Engineer: What is the target?

Analyst: A bacterial four-helix bundle protein. The site is a lysine-rich helical face, together with the loop at the start of the chain.

Engineer: Here is the target sequence: MYNGPELNESINSFTDLNAWKKAHELVLDIYSVTKTFPREELFGLVSQMRRAGASVTSNIAEGFSRNSSKEKIQFYTTAKGSLTELQSQLMIGRDIGYMLSHNFDDLFKKSKVVHKLVNGLIKTSKSYVI

And the starting design, an 89-residue minibinder: MTFDEIVEKAAKKLEAAKDEFEIYDAIDELFDGLFELLKENGNTPVAKIDGKEYTASELMHRFQFLFLGLTGPEAAKALREIKEKAEKR

Backbone model:
């Protein structure tokens, strides 16, 4: 049974966005999985993946706060770029043996969900400038 | 396509969705349909739901906050309930 917000409910925070919620879940999982990476990567791949993940959520939050649809599109597009960077880094982590294939599959699936949700934000923002 | 037809097409795809990616793929198609309505209708409302008029953009905006945590069939039901609340033409 559907239990989410009604169509006409007030929406006051980026934390209400499905895209942000799913991106936040992904970022927390990135922090968790990168704890198992070799210590020599702490300031290498670990730092890079955590930064890319945090950039996704930060740019979604920033885009939400902007009043200009053009600015919203810019921030959401940057969030997609950071997500693509993270996807590339996940593939590196899998291919050099730092993570189990199951963990990679789960994270990559989550990243694809986030990609769809950010695309929805971009489409919505573009709808206001047509 | 009308609002009702766009919603029903998405609901059918949601009902068949096997994982979260397929759910949001169906919702992405819903957004594509609403975007086409926008091109055809501009700022003219495309649905009246619970006494309030909605443009295609307003519906897309509201849909950013719905459906999370639902299965495909649950999301389909929720979307159809919104359609049934819409005033018939």
């Amino acid at each position: 049974m559907y239990n989410g917000p009604e169509l006409n409910e007030s929406i006051n925070s980026f934390t209400d966005l499905n895209a942000w919620k799913k991106a936040h879940e992904l970022v927390l999982d990135i922090y968790s999985v990168t704890k198992t990476f070799p210590r020599e990567e702490l300031f290498g791949l670990v730092s890079q993946m955590r930064r890319a993940g945090a950039s996704v959520t930060s740019n979604i939050a920033e885009g939400f706060s902007r009043n200009s649809s053009k600015e919203k599109i810019q921030f959401y597009t940057t969030a997609k770029g950071s997500l693509t960077e993270l996807q590339s880094q996940l593939m590196i982590g899998r291919d050099i043996g730092y993570m189990l294939s199951h963990n990679f599959d789960d994270l990559f699936k989550k990243s694809k969900v986030v990609h769809k949700l950010v695309n929805g934000l971009i489409k919505t923002s573009k709808s206001y400038v047509i | 396509m009308t609002f009702d037809e766009i919603v029903e097409k998405a609901a059918k795809k949601l009902e068949a969705a096997k994982d979260e990616f397929e759910i949001y793929d169906a919702i992405d198609e819903l957004f594509d349909g609403l975007f086409e309505l926008l091109k055809e209708n501009g700022n003219t409302p495309v649905a009246k739901i619970d006494g309030k008029e909605y443009t295609a953009s307003e519906l897309m905006h509201r849909f950013q906050f719905l459906f999370l945590g639902l299965t495909g069939p649950e999301a389909a039901k929720a979307l159809r309930e919104i359609k049934e609340k819409a005033e018939k033409r």

Analyst: All structures here are modeled, and every outcome is predicted from them rather than measured.

Engineer: What does F35H do, in the binder's second helix?

Analyst: Predicted affinity falls sharply. Phe35 lies against the target's Lys126, Ser127 and Ile130, whereas histidine finds no lasting contact. A smaller, more polar ring probably covers that patch poorly.

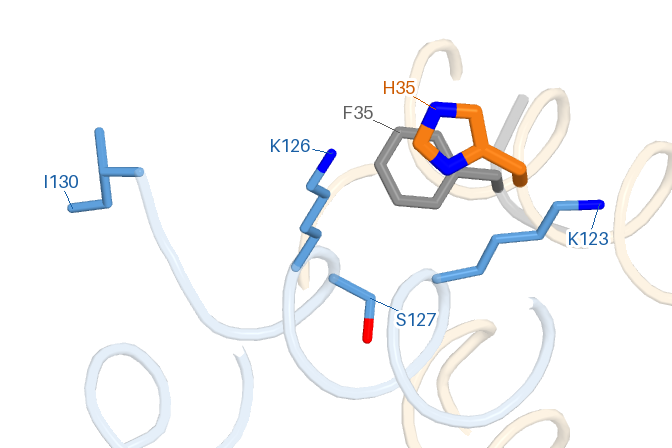
F35H near target Lys123, Lys126, Ser127 and Ile130, with the old side chain gray, the new orange and target residues blue. Dashes in these pictures mark polar contacts in a single prediction; the description keeps to bonds found in a majority of the models.

Engineer: And M60Y/I82Y, in the third and fourth helices?

Analyst: The pair is expected to reduce affinity greatly. Met60 rests on the target's Lys123, Thr124 and Ser127, and Ile82 on its Leu7. With both tyrosines, no reliable complex emerges; either ring might crowd the interface.

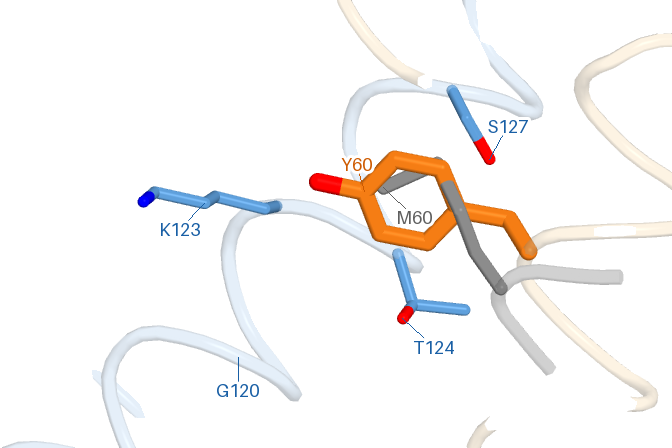
M60Y beside target Gly120, Lys123, Thr124 and Ser127.

Engineer: What about L68F, in the loop after the third helix?

Analyst: Predicted affinity barely moves. Both side chains touch the target's Asn18, Lys21 and Lys22, so the ring finds no new partner. The starting design remains the running best.

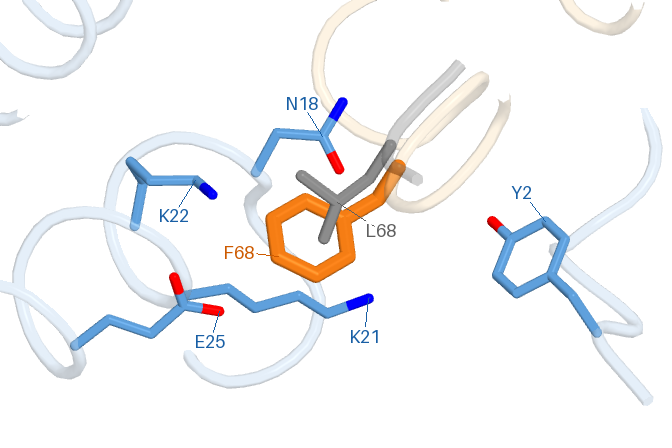
L68F with target Asn18, Lys21, Lys22 and Glu25.

Engineer: How does F31Y/E74D fare, in the second and fourth helices?

Analyst: It is expected to enhance affinity and becomes the running best. Tyr31 sits over the target's Gly120, as phenylalanine did; glycine leaves room for a ring. Asp74 only grazes the target's Met1, where glutamate had no stable partner. These contacts don't explain the gain or assign it to either change.

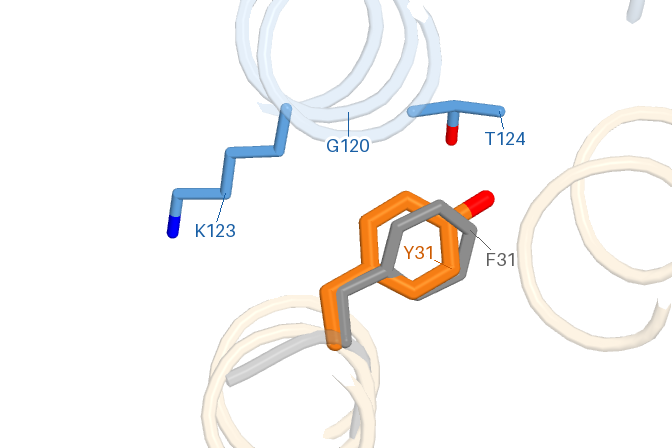
F31Y near target Gly120, Lys123 and Thr124.

Engineer: What happens with E20R/K52Q, in the second helix and second strand?

Analyst: Predicted affinity drops steeply. Glu20 forms a salt bridge with the target's Lys22 and touches its Val113, while Lys52 merely brushes its Asn8. The new complex is too uncertain to read. Arginine facing lysine suggests repulsion, though neither change is tested alone.

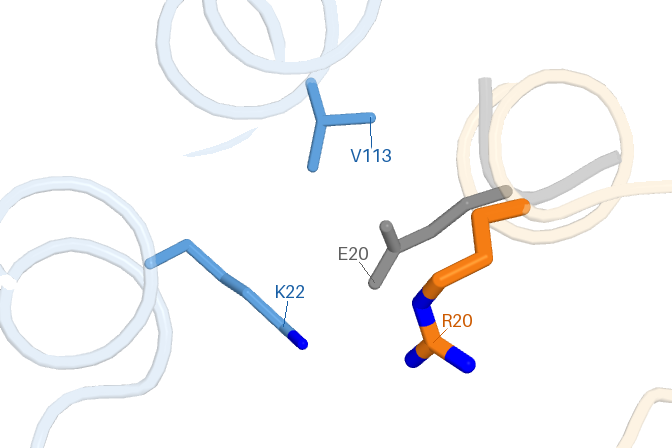
E20R with target Lys22 and Val113.

Engineer: And Y24W/L38N/M60L, across the second and third helices?

Analyst: Expected affinity holds steady. Trp24 keeps tyrosine's contacts with the target's Val113 and Leu117 and adds Asn18. Asn38 hydrogen-bonds to the target's Ser127 backbone but loses leucine's contact with Ile130. Leu60 retains only Thr124 of methionine's partners, gaining a backbone hydrogen bond there. Gains and losses may cancel, and none of this is kept.

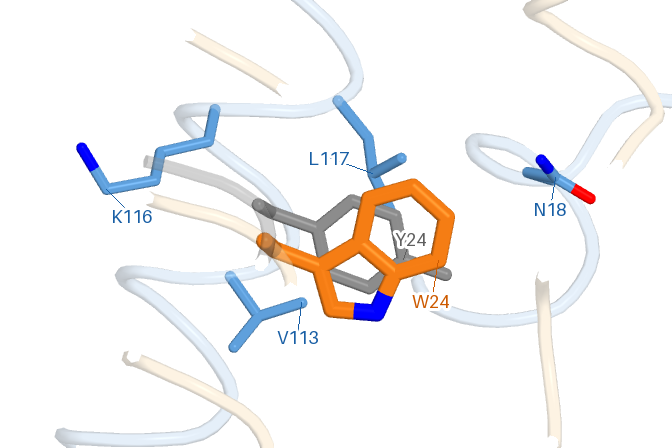
Y24W among target Asn18, Val113, Lys116 and Leu117.

Engineer: What of D28E/Y31H/F35Q, all along the second helix?

Analyst: Predicted affinity falls a long way. Glu28 preserves aspartate's salt bridges to the target's Lys116 and Lys123. However, His31 hardly reaches the target's Gly120, and Gln35 trades the Lys126, Ser127 and Ile130 patch for Lys123 alone. Losing two large rings is the likely cost, consistent with F35H.

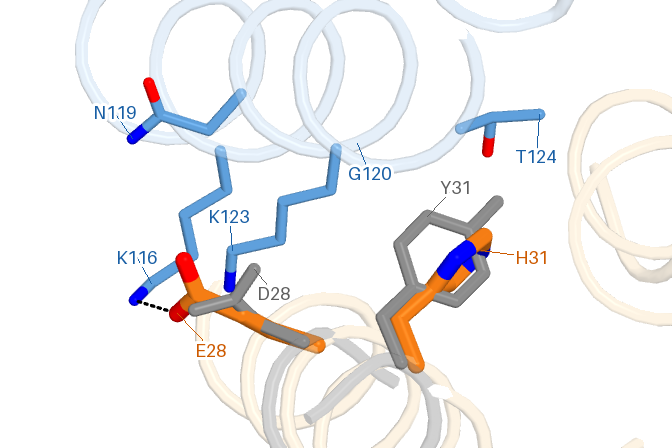
D28E and Y31H with target Lys116, Gly120, Lys123 and Thr124.

Engineer: What does Q64N do, in the third helix?

Analyst: Predicted affinity rises, giving a new running best. Like glutamine, Asn64 hydrogen-bonds to the target's Thr124, touches its Leu121 and bonds through the backbone to its Asn18. No new bond explains the gain; perhaps the shorter amide holds the same network with less strain.

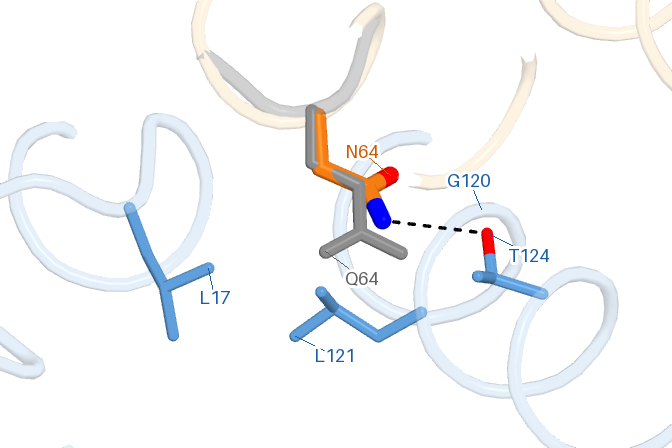
Q64N among target Leu17, Gly120, Leu121 and Thr124.

Engineer: And D28E/L66M/L68W, in the second helix and the loop after the third?

Analyst: This set is expected to enhance affinity, and all three carry forward. Glu28 keeps the salt bridge to the target's Lys116 and swaps the one to Lys123 for a hydrogen bond with Asn119. Met66 retains the backbone bond to the target's Asn18 and adds packing against Tyr2 and Leu7. Trp68 extends leucine's reach from the target's Asn18 and Lys21 to Lys22 and Glu25. Broader coverage may help, but no single change can be credited.

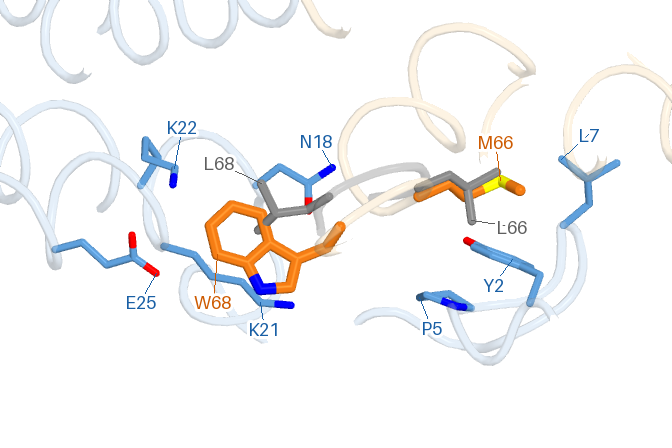
L68W and L66M with target Tyr2, Leu7, Asn18, Lys21, Lys22 and Glu25.

Engineer: How about F35Y/H61F/W68F, in the second and third helices and that loop?

Analyst: Predicted affinity is essentially level, so the running best stands. Tyr35 keeps all of phenylalanine's partners. Phe61 meets the target's Ile11, where histidine only skimmed Thr124 and Tyr128, while Phe68 gives up the target's Glu25. Position 35 seems to accept either six-membered aromatic ring.

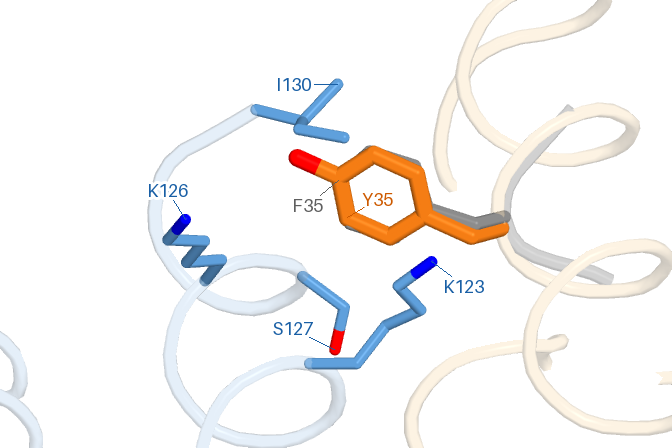
F35Y against target Lys123, Lys126, Ser127 and Ile130.

Engineer: What does D32S do, in the second helix?

Analyst: It leaves expected affinity much the same and is not kept. A hydrogen bond replaces the salt bridge to the target's Lys123, suggesting that this charge is dispensable.

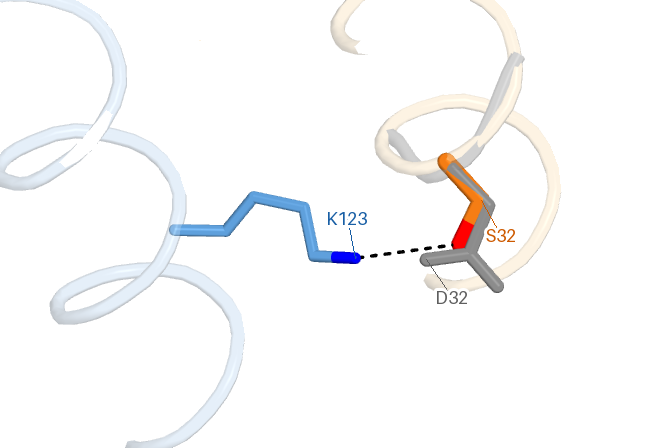
D32S beside target Lys123.

Engineer: And H61F alone, in the third helix?

Analyst: Again, predicted affinity hardly shifts. Phenylalanine reaches the target's Ile11, which histidine missed, but an extra nonpolar contact need not bring a net benefit. His61 stays.

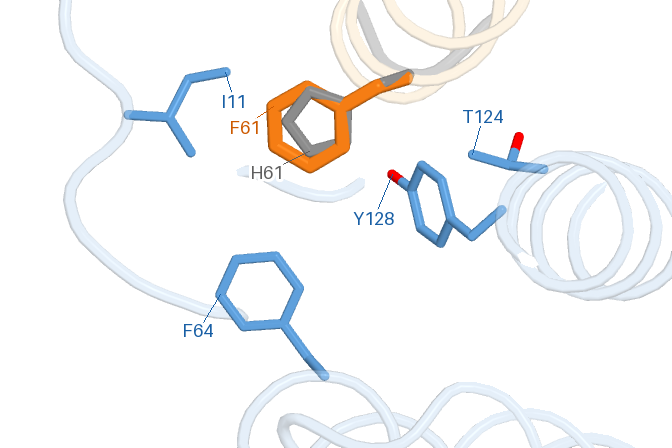
H61F with target Ile11, Phe64, Thr124 and Tyr128.

Engineer: What about D32E/F63W/I82T, across the second, third and fourth helices?

Analyst: No appreciable change in affinity is expected, and the set is dropped. Glu32 loses the salt bridge to the target's Lys123, and Trp63 is as marginal near its Asn18 as phenylalanine was. Thr82 lets go of the target's Leu7, as do the binder's Ile49 and Arg62. Those contacts appear to have some slack.

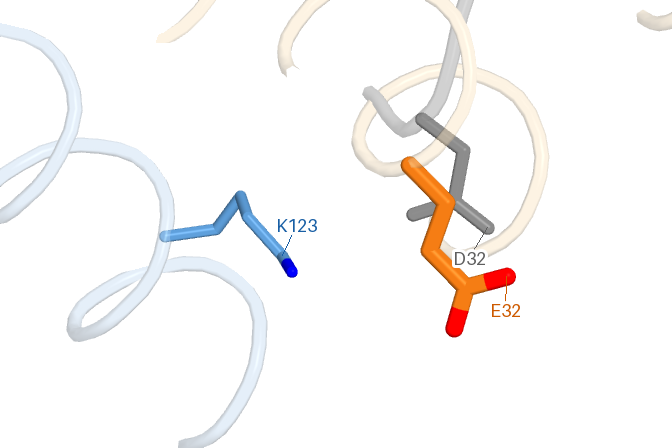
D32E near target Lys123.

Engineer: And F21L/H61F, in the second and third helices?

Analyst: Predicted affinity stays about even, leaving the running best in place. Leu21 covers the target's Lys112, Val113 and Lys116, as phenylalanine did, and adds Lys109. Phe61 again finds the target's Ile11. Valine and the carbon stems of lysines apparently suit either nonpolar side chain at position 21.

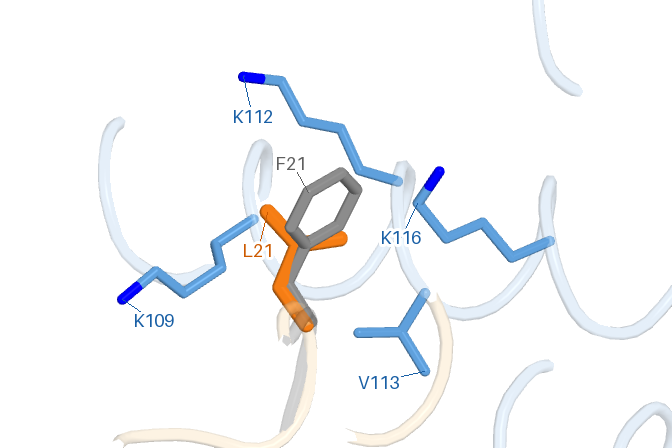
F21L against target Lys109, Lys112, Val113 and Lys116.

Engineer: What happens with N64K, in the third helix?

Analyst: It is expected to reduce affinity severely. Asparagine sits against the target's Leu121, bonded to its Thr124 and Asn18; with lysine, no dependable binding arrangement appears. A long, charged side chain probably cannot settle where neutral amides fit.

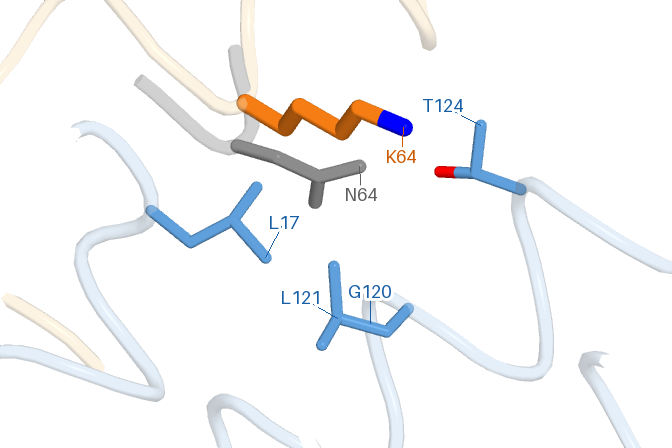
N64K among target Leu17, Gly120, Leu121 and Thr124.

Engineer: And F35Y/R62A, in the second and third helices?

Analyst: Predicted affinity falls. Tyr35 preserves its patch, but Ala62 loses arginine's hydrogen bonds to the backbone of the target's Leu7 and Glu9, plus its contact with Ile11. The binder's Ser57 also loses its bond to the target's Ser127 backbone. Since F35Y was tolerated in an earlier combination, R62A is the likelier cause.

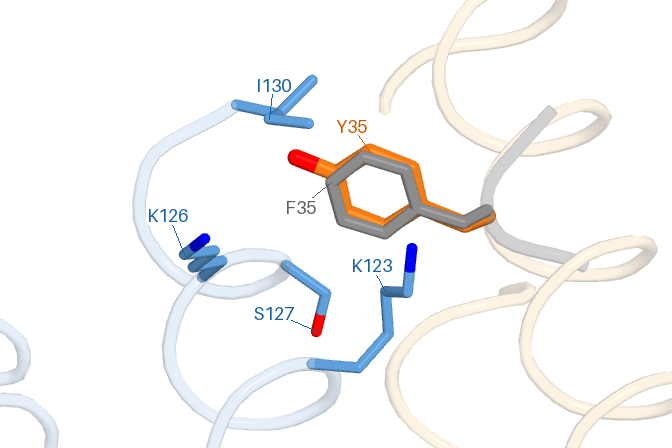
F35Y beside target Lys123, Lys126, Ser127 and Ile130.

Engineer: What does L70I do, in the loop before the fourth helix?

Analyst: Expected affinity drops markedly. Leu70 leans on the target's Tyr2, while isoleucine holds no steady contact. Branching nearer the backbone may disturb the loop, since one lost contact hardly explains so large an effect.

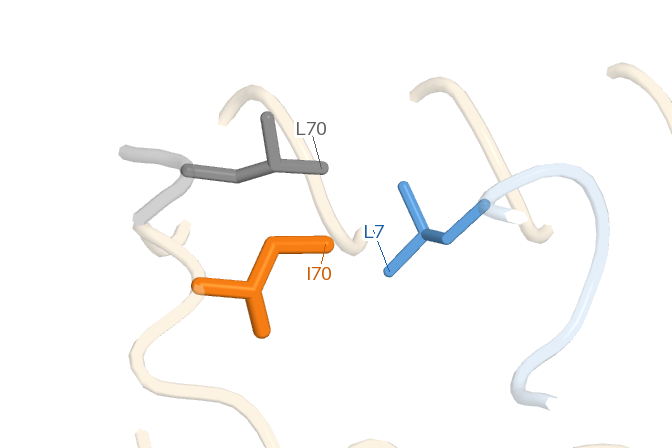
L70I with target Leu7, the old binder overlaid on the new pose.

Engineer: Which design is best overall?

Analyst: The one carrying D28E/F31Y/Q64N/L66M/L68W/E74D. Its predicted affinity is far above the start's, and its interface is modeled with confidence.

Its sequence is: MTFDEIVEKAAKKLEAAKDEFEIYDAIEELYDGLFELLKENGNTPVAKIDGKEYTASELMHRFNFMFWGLTGPDAAKALREIKEKAEKR

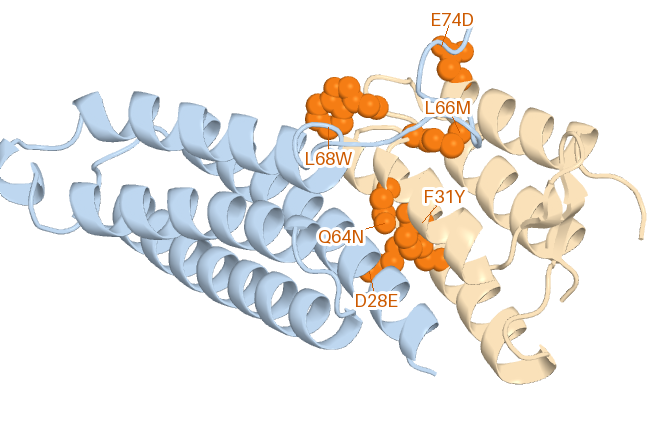
The final complex, with the target pale blue, the binder pale orange and side chains differing from the start as orange spheres.

Engineer: So what does this target want from a binder?

Analyst: Along the binder's second helix, the predictions favor phenylalanine or tyrosine at 35, over the target's Lys126 to Ile130, and a large ring at 31, over its Gly120. Nonpolar surfaces at 21 and 24 cover the target's Val113, while acidic residues at 20, 25 and 28 meet its lysines. Position 32 can do without a charge.

In the third helix, they favor a short neutral amide at 64 and arginine at 62, gripping the target's loop backbone. Beyond that, leucine is preferred at 70; methionine at 66 and tryptophan at 68 belong to a favorable combination, though phenylalanine also appears to serve at 68.

They argue against histidine at 35, lysine at 64 and isoleucine at 70. With less certainty, because the changes came in groups, they also disfavor arginine at 20, histidine at 31, glutamine at 35, alanine at 62, and tyrosines at 60 and 82 together.